Designing a helical minibinder against a HigA family antidote protein

The target, an addiction module antidote protein of the HigA family from Burkholderiales: MTPMHNPPHPGAVLSDWLEGLDGITITAFAAHLGVTRATLSRILNGHASITPDIAIRLEEALGASREMWCGMQMAYDLWIAAQKPRKRIEPLARPATAVKKEDTTGA

The starting binder, 83 residues long: SDEEEDREDEEYIEQLIPIIKVLTEEARKVARELAAARAAGNVEEARRKAITLRALLFLIKRWKVRLVARIIRLVRRRARQAQ

Backbone model:
């Protein structure tokens, strides 16, 4: 998957999905998922991750796959990590044994 | 400023395209699962997949409307800047 530029937290997608359910309350949906309201609220506001456990619960409740939820969370996490100051890491040298007609000593 | 608004709109547009792609890929996956459930005679699973697919399609439509509205706004502002 190509890294996204400034992706939303997947909580934004979940919040929009819940709006389509006639605005089910955070309290009611949290009870349905078997999580606390506080846990769900933090996810919807972008202050907590959709963990694999939460992604499985969302798949059971809504039907969109755990891979979709986790994938969106990973894209968000990668974007956030890439915004932090970091040392440049030099690419490793390309192996001299790259296949050529004259140089076929590869294992 | 117009430059700041242009940049904000461009960033929002760049954010929305990947979301729509992810939702579309998921809808395709669910559509395949629906077909498989029907072929297997799993009526309850097929019903659940159909509900999920409808929800995904409505979500895709809503995000596409947001995308188009923001693109139009950016294009119109750029056109006025060129006058």
């Amino acid at each position: 998957m190509t890294p996204m530029h400034n992706p939303p937290h997947p909580g934004a997608v979940l919040s929009d999905w819940l709006e389509g359910l006639d605005g089910i309350t955070i309290t009611a949906f949290a009870a349905h998922l078997g999580v606390t309201r506080a846990t769900l609220s933090r996810i919807l506001n972008g202050h907590a991750s959709i963990t694999p456990d939460i992604a499985i619960r969302l798949e059971e409740a809504l039907g969109a796959s755990r891979e979709m939820w986790c994938g969106m969370q990973m894209a968000y996490d990668l974007w956030i990590a890439a915004q932090k100051p970091r040392k440049r890491i030099e690419p490793l040298a390309r192996p001299a044994t790259a296949v050529k007609k004259e140089d076929t000593t590869g294992a | 400023s117009d430059e700041e608004e242009d940049r904000e709109d461009e960033e929002y547009i760049e954010q929305l395209i990947p979301i729509i792609k992810v939702l579309t890929e998921e809808a395709r996956k669910v559509a395949r699962e629906l077909a498989a459930a029907r072929a297997a005679g799993n009526v309850e699973e097929a019903r659940r997949k159909a509900i999920t697919l409808r929800a995904l399609l409505f979500l895709i439509k809503r995000w596409k409307v947001r995308l188009v509205a923001r693109i139009i706004r950016l294009v119109r502002r750029r056109a006025r800047q060129a006058q």

The site includes the target's loop from His5 to Pro8, a helical surface bearing Val13, Asp16 and Trp17, a loop from Gly63 to Ser65, and the helical stretch from Met68 to Trp79. The binder's first helix lies against both loops and Met68, while its second covers Asp16 and Trp17. All structures and binding outcomes here are computed predictions, not experimental measurements. Each design makes one or more swaps in the incumbent, the best binder so far, and is compared with it.

1. For binding to the target, E14H with A55M is predicted to be beneficial. On the binder's second helix, Ala55 touches only the target's Trp17, whereas the longer Met55 also reaches Gly20 and Leu21. On the first helix, Glu14 grazes the target's His5 and His14 makes no lasting contact. Fuller nonpolar packing at 55 is the likelier explanation, though the swaps are not tested apart. This design becomes the incumbent.

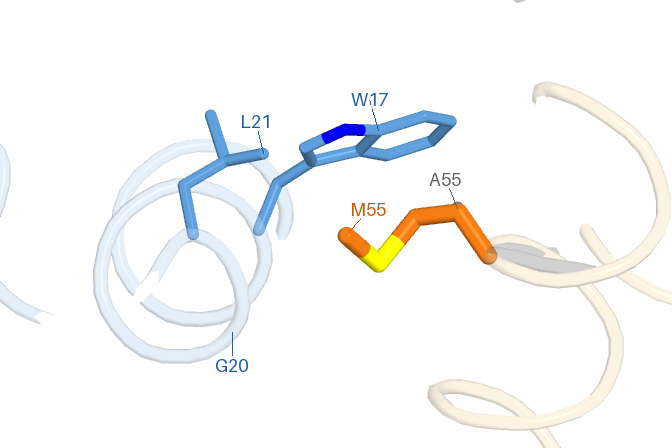
The A55M swap beside target Trp17, Gly20 and Leu21, with the old side chain gray, the new one orange and target residues blue. Throughout, dashed lines are the polar contacts of just the one model drawn; the text counts only contacts that most of the models share.

2. For the K29Y, M55L variant, the modelled interface binds far worse. Leu55 meets the same target residues as methionine. Lys29, on the first helix, has a salt bridge to the target's Glu67, which uncharged tyrosine gives up for a glancing touch on Ser65. The lost charge pair or a poorer fit by branched leucine could contribute, but the contacts do not explain so large a drop.

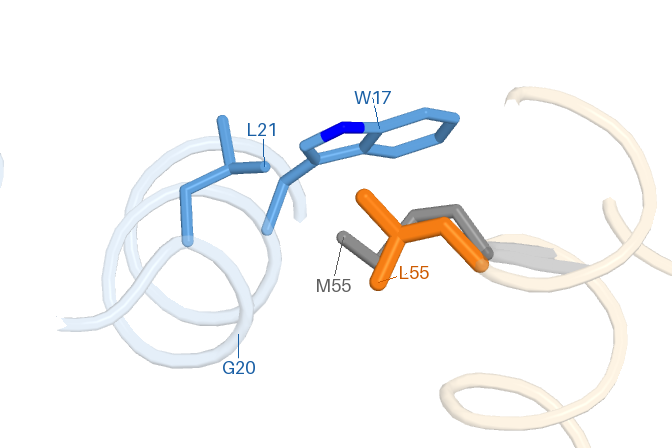
The M55L swap with target Trp17, Gly20 and Leu21.

3. Taken alone, Q15R is expected to bind about as tightly as the incumbent. Gln15, on the first helix, hydrogen bonds to the backbone of the target's Asn6 and packs against Asn6 and Pro8. Arginine keeps only the Asn6 packing, but the binder's Glu11 gains a hydrogen bond to that residue, perhaps compensating. The swap is not kept.

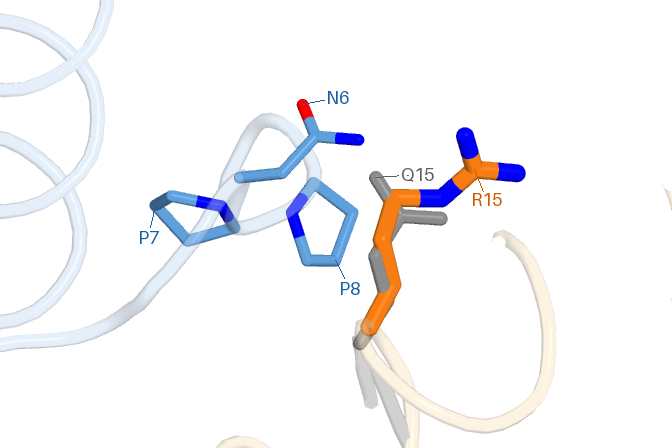
The Q15R swap with target Asn6, Pro7 and Pro8.

4. The E11D, E26R, M55Y form of the binder is predicted to grip the target far less tightly. No reliable bound arrangement emerges, so the new contacts are unknown. In the incumbent, Glu11 has no stable contact, but Glu26, on the first helix, hydrogen bonds to the side chain and backbone of the target's Ser65 and rests on Ala64 and Met68. Reversing that charge could be disruptive, as could a large polar ring at 55.

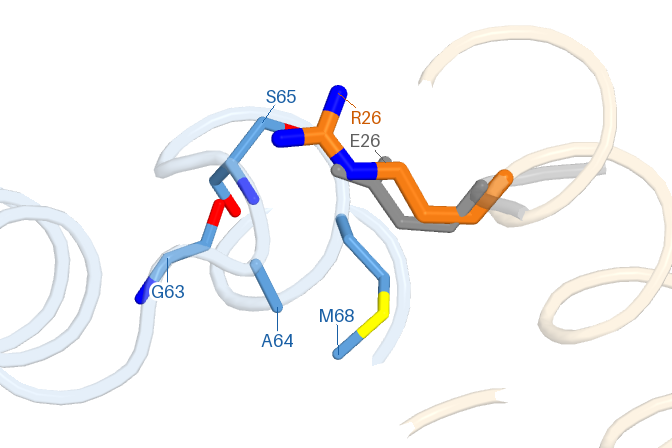
The E26R swap, laid onto the earlier design's pose, with target Gly63, Ala64, Ser65 and Met68.

5. Here is what E26H does in the model: it lowers affinity. Histidine preserves the packing on the target's Ala64, Ser65 and Met68 and the hydrogen bond to the Ser65 backbone, but loses the bond to the serine's side chain. Since this swap stands alone, it suggests that glutamate's carboxylate, able to accept bonds from both backbone and hydroxyl, is particularly suited to this loop.

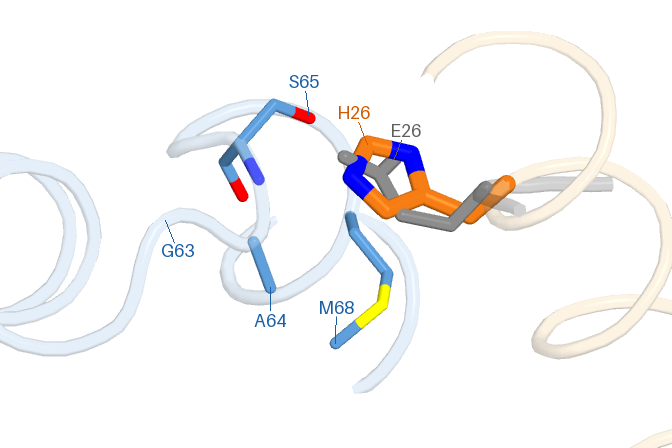
The E26H swap with target Gly63, Ala64, Ser65 and Met68.

6. M55F is computed to be neutral for binding. Phenylalanine covers the target's Trp17, Gly20 and Leu21 as methionine does, but the binder shifts. Its Tyr12 now meets the target's Pro8, and its Gln15 trades the backbone bond at Asn6 for one at Pro8 while reaching Trp79. Binder Pro18 leaves target Met4. The patch evidently accepts an aromatic ring without rewarding it, and Met55 stays.

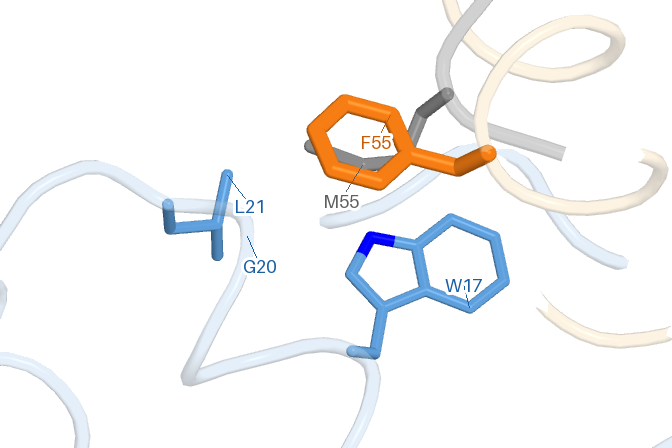
The M55F swap with target Trp17, Gly20 and Leu21.

7. With Q15W, V22L and R62H, the predicted interface binds no differently to speak of. The binder shifts, and its Trp15 spreads over the target's Pro7, Pro8, Ala75 and Tyr76, bonding to the Pro8 backbone. Leu22, on the first helix, keeps valine's contact with target Met72 and exchanges Met68 for Gly71. On the second helix, His62 hydrogen bonds to target Asp16 but lacks arginine's salt bridges to Asp16 and Glu19. Added packing may offset lost charge pairing, and the incumbent stands.

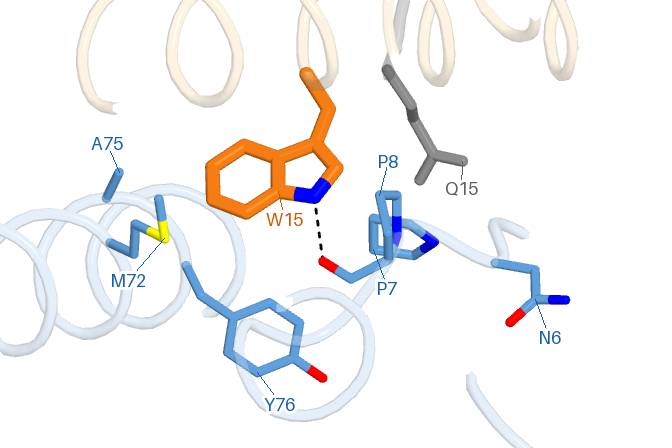
The Q15W swap with target Asn6, Pro7, Pro8, Met72, Ala75 and Tyr76.

8. Taken together, Q15T and K29L are predicted to bind the target less tightly than the incumbent. The shorter Thr15 packs on the target's Asn6 and Pro7 without glutamine's backbone hydrogen bond, and Leu29 cannot pair with the target's Glu67. Binder Trp63 gains a contact with target Ala12. The polar losses may add up, but neither swap can be blamed individually.

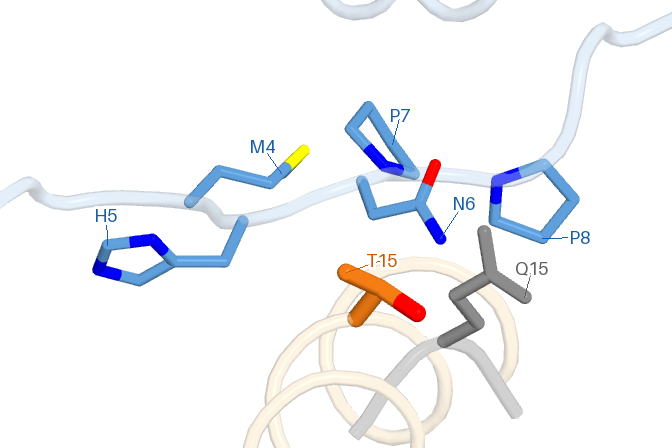
The Q15T swap with the target's loop from Met4 to Pro8.

9. The K29M, R62E form has a weaker predicted grip. Met29 loses the salt bridge to the target's Glu67 and only brushes Ser65. Glu62 makes no lasting contact, where arginine bonded to the backbone of target Asp16 and paired with Asp16 and Glu19. A negative side chain facing this acidic patch is a plausible cause, though the swap at 29 may share the cost.

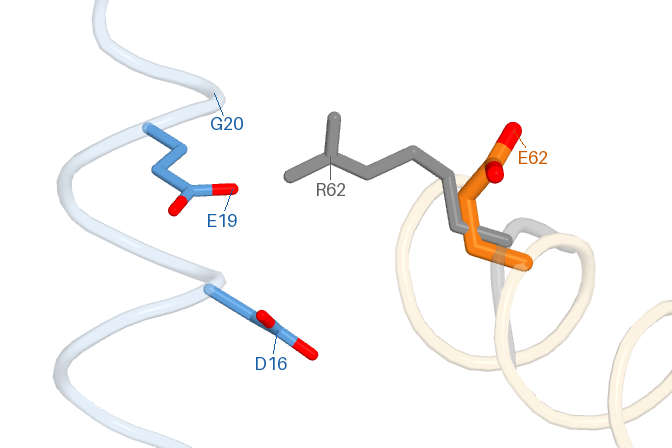
The R62E swap with target Asp16, Glu19 and Gly20.

10. E26P with K29N sharply lowers the computed affinity. Pro26 retains only the contact with the target's Met68, abandoning the Ser65 hydrogen bonds, and Asn29 loses the link to Glu67. Further along the helix, binder Gln15 lets go of target Pro8 and its Asn6 backbone bond, and binder Val22 leaves Met68. Proline lacks the amide hydrogen that a helix needs, so it may disturb the helix as well as removing the carboxylate.

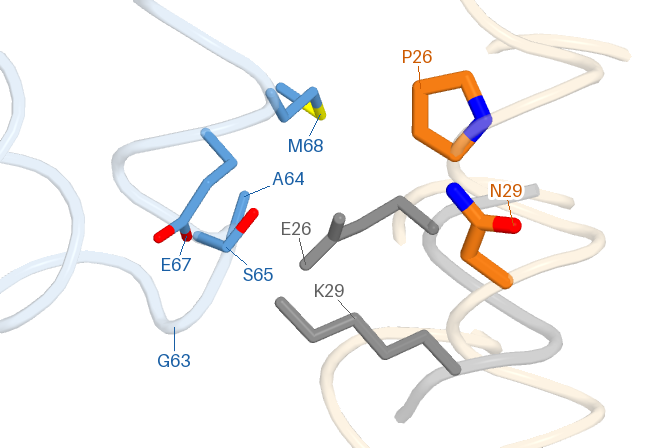
The E26P and K29N swaps with target Gly63, Ala64, Ser65, Glu67 and Met68.

11. For binding to the target, L59F with W63F is predicted to be strongly detrimental. Both positions lie on the second helix. Leu59 packs on the target's Asp16 and Trp17, while Phe59 moves to Trp17 and Gly20. Phe63 still touches Asp16, but loses tryptophan's contact with Val13 and has no ring NH to hydrogen bond to the aspartate. Two rigid phenyl rings may fit this surface poorly.

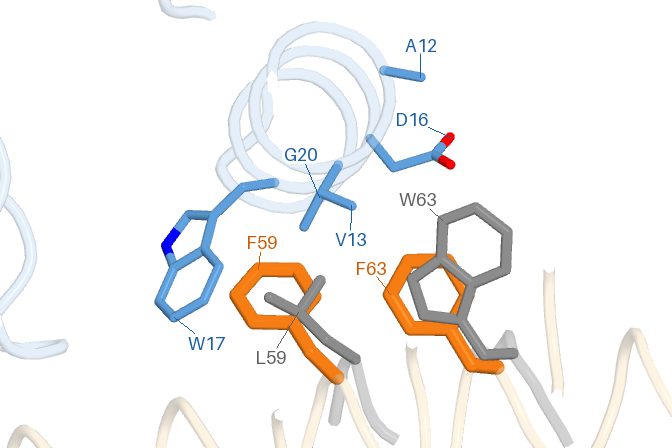
The L59F and W63F swaps with target Ala12, Val13, Asp16, Trp17 and Gly20.

12. For the F58D, L59V, W63M variant, the modelled interface binds about the same. Phe58, on the second helix, only skims the target's Gly20, and aspartate makes no steady contact. Val59 keeps target Trp17 and Met63 keeps Val13, but both leave Asp16. Among other changes, binder Ile19 reaches target Met4 and binder Met55 reaches target Leu62. Tryptophan's hydrogen bond is thus dispensable here, so its loss alone seems unlikely to explain design 11. Nothing is carried forward.

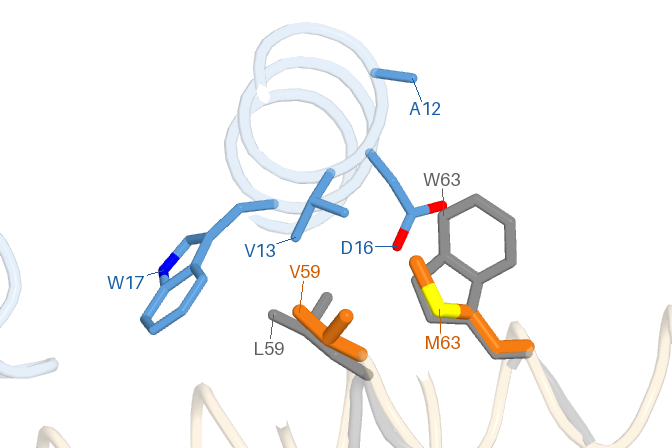
The W63M and L59V swaps with target Ala12, Val13, Asp16 and Trp17.

13. The K29T, L59A variant is expected to bind about as tightly as the incumbent. Thr29 gives up the salt bridge to the target's Glu67, and Ala59 leaves Trp17, scarcely touching Asp16. The contacts do not explain why these losses cost so little. Position 59 seems to tolerate shrinking, and the Lys29 salt bridge looks less important than designs 2, 8, 9 and 10 might imply. The incumbent is unchanged.

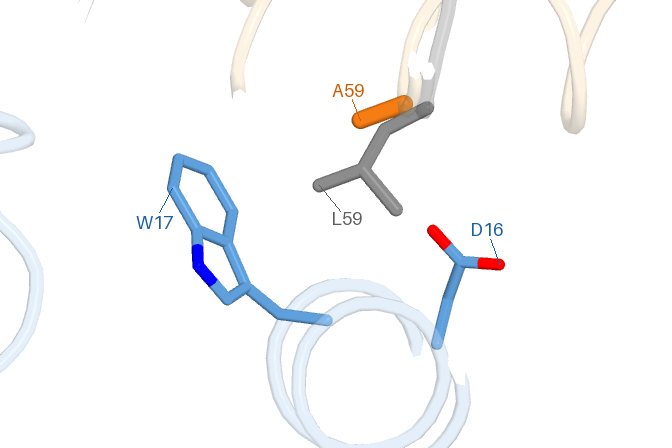
The L59A swap with target Asp16 and Trp17.

14. The V22F form of the binder is predicted to grip the target more tightly. Valine packs on the target's Met68 and Met72, whereas phenylalanine lies on Gly71 and Met72. Glycine has no side chain and probably leaves room for a flat ring. The binder also shifts: its Glu11 and Gln15 reach target Trp79 and its Tyr12 meets Pro8, while the Gln15 bond to Asn6 and the packing of binder Pro18 and Ile19 on that end of the target are lost. This design becomes the incumbent.

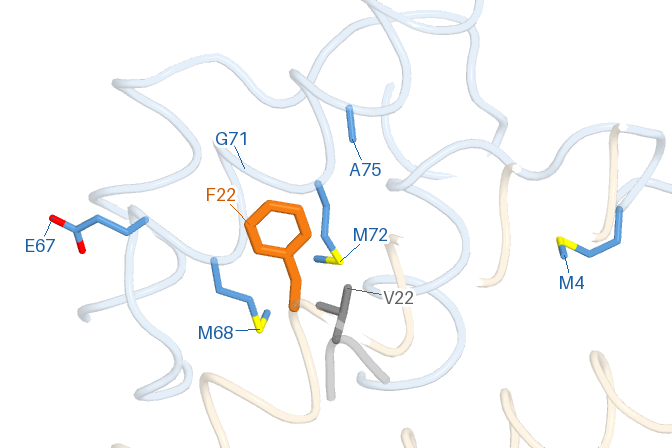
The V22F swap with target Met4, Glu67, Met68, Gly71, Met72 and Ala75.

15. K29L with F58Y leaves the predicted affinity essentially unchanged. In the new incumbent, Lys29 merely grazes the target's Ser65, so leucine has little to lose. Tyr58 brushes the target's Asp16 just as phenylalanine does. Both positions appear peripheral in this arrangement, and neither swap is kept.

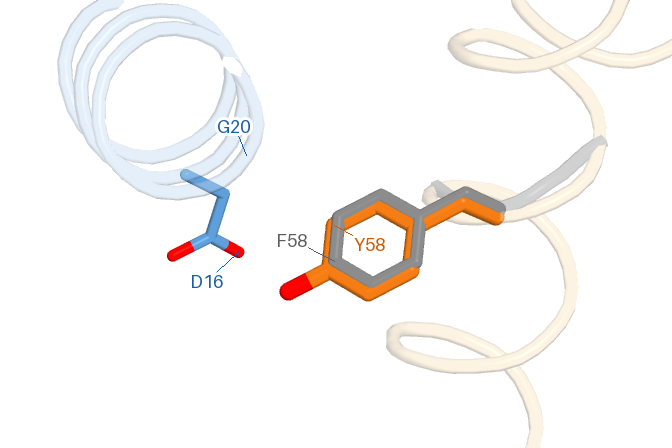
The F58Y swap with target Asp16 and Gly20.

16. For binding, F22Y with E26L is computed to be highly detrimental. The model finds no dependable placement for the binder. Leucine cannot make glutamate's hydrogen bonds to the target's Ser65, and tyrosine adds a hydroxyl to the ring that lay on Gly71 and Met72. Design 5 makes position 26 a likely culprit, but the tyrosine's share is unknown.

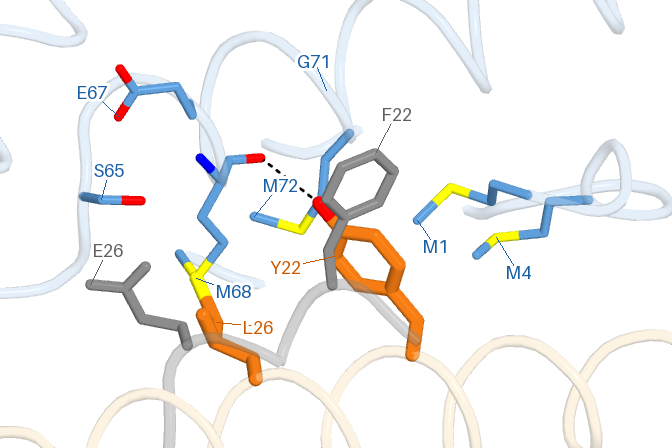
The F22Y and E26L swaps with target Ser65, Glu67, Met68, Gly71 and Met72.

17. For the E11Q, Q15G, L16I variant, the interface is predicted to bind better. All three swaps lie on the first helix. Gln11 keeps glutamate's contact with the target's Trp79, adds packing on Asn6 and Pro7, and hydrogen bonds to the Asn6 backbone. Gly15 gives up glutamine's packing on Pro7, Pro8 and Trp79, and Ile16 touches Pro8 more lightly than leucine. Meanwhile the backbones of binder Glu8 and Tyr12 bond to Asn6, and binder Ile19 regains Pro8. Less bulk may let the loop settle against the helix, though no swap is isolated. This design becomes the incumbent.

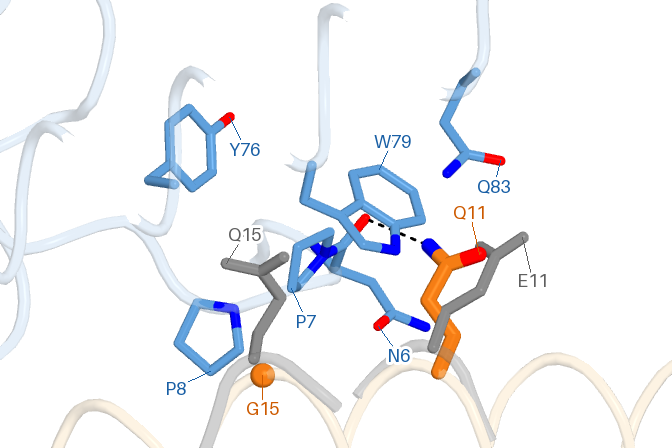
The E11Q and Q15G swaps with target Asn6, Pro7, Pro8, Tyr76, Trp79 and Gln83.

The best design is therefore design 17, carrying E11Q, E14H, Q15G, L16I, V22F and A55M. It is predicted to bind far better than the starting binder, with a confidently modelled interface.

Its sequence: SDEEEDREDEQYIHGIIPIIKFLTEEARKVARELAAARAAGNVEEARRKAITLRMLLFLIKRWKVRLVARIIRLVRRRARQAQ

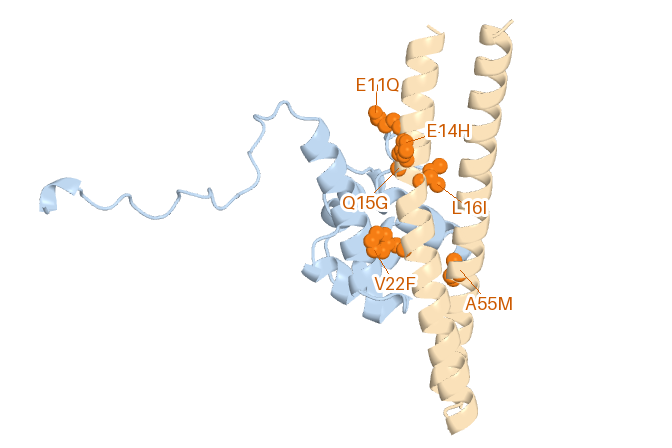
The final complex, with the target pale blue, the binder pale orange and side chains that differ from the start as orange spheres.

On the first helix, the predictions favor glutamate at 26 to hydrogen bond with the target's Ser65, and phenylalanine at 22 over Gly71 and Met72. These have the clearest support, from single swaps. At the target's Asn6 loop they favor Gln11, Gly15 and Ile16 as a set, with binder Tyr12 and Ile19 packing on Pro8.

On the second helix, they favor methionine at 55, or equally phenylalanine, beside the target's Trp17, where binder Thr52, Leu56 and Leu59 also pack. Binder Arg62 and Arg66 supply positive charge to the acidic patch at target Asp16, and binder Trp63 covers Val13 while bonding to Asp16. Positions 29 and 58 appear more permissive, and 59 accepts smaller nonpolar residues. The predictions argue against replacing Glu26 and, on the less certain evidence of combined swaps, against an acid at 62 or phenylalanines at both 59 and 63.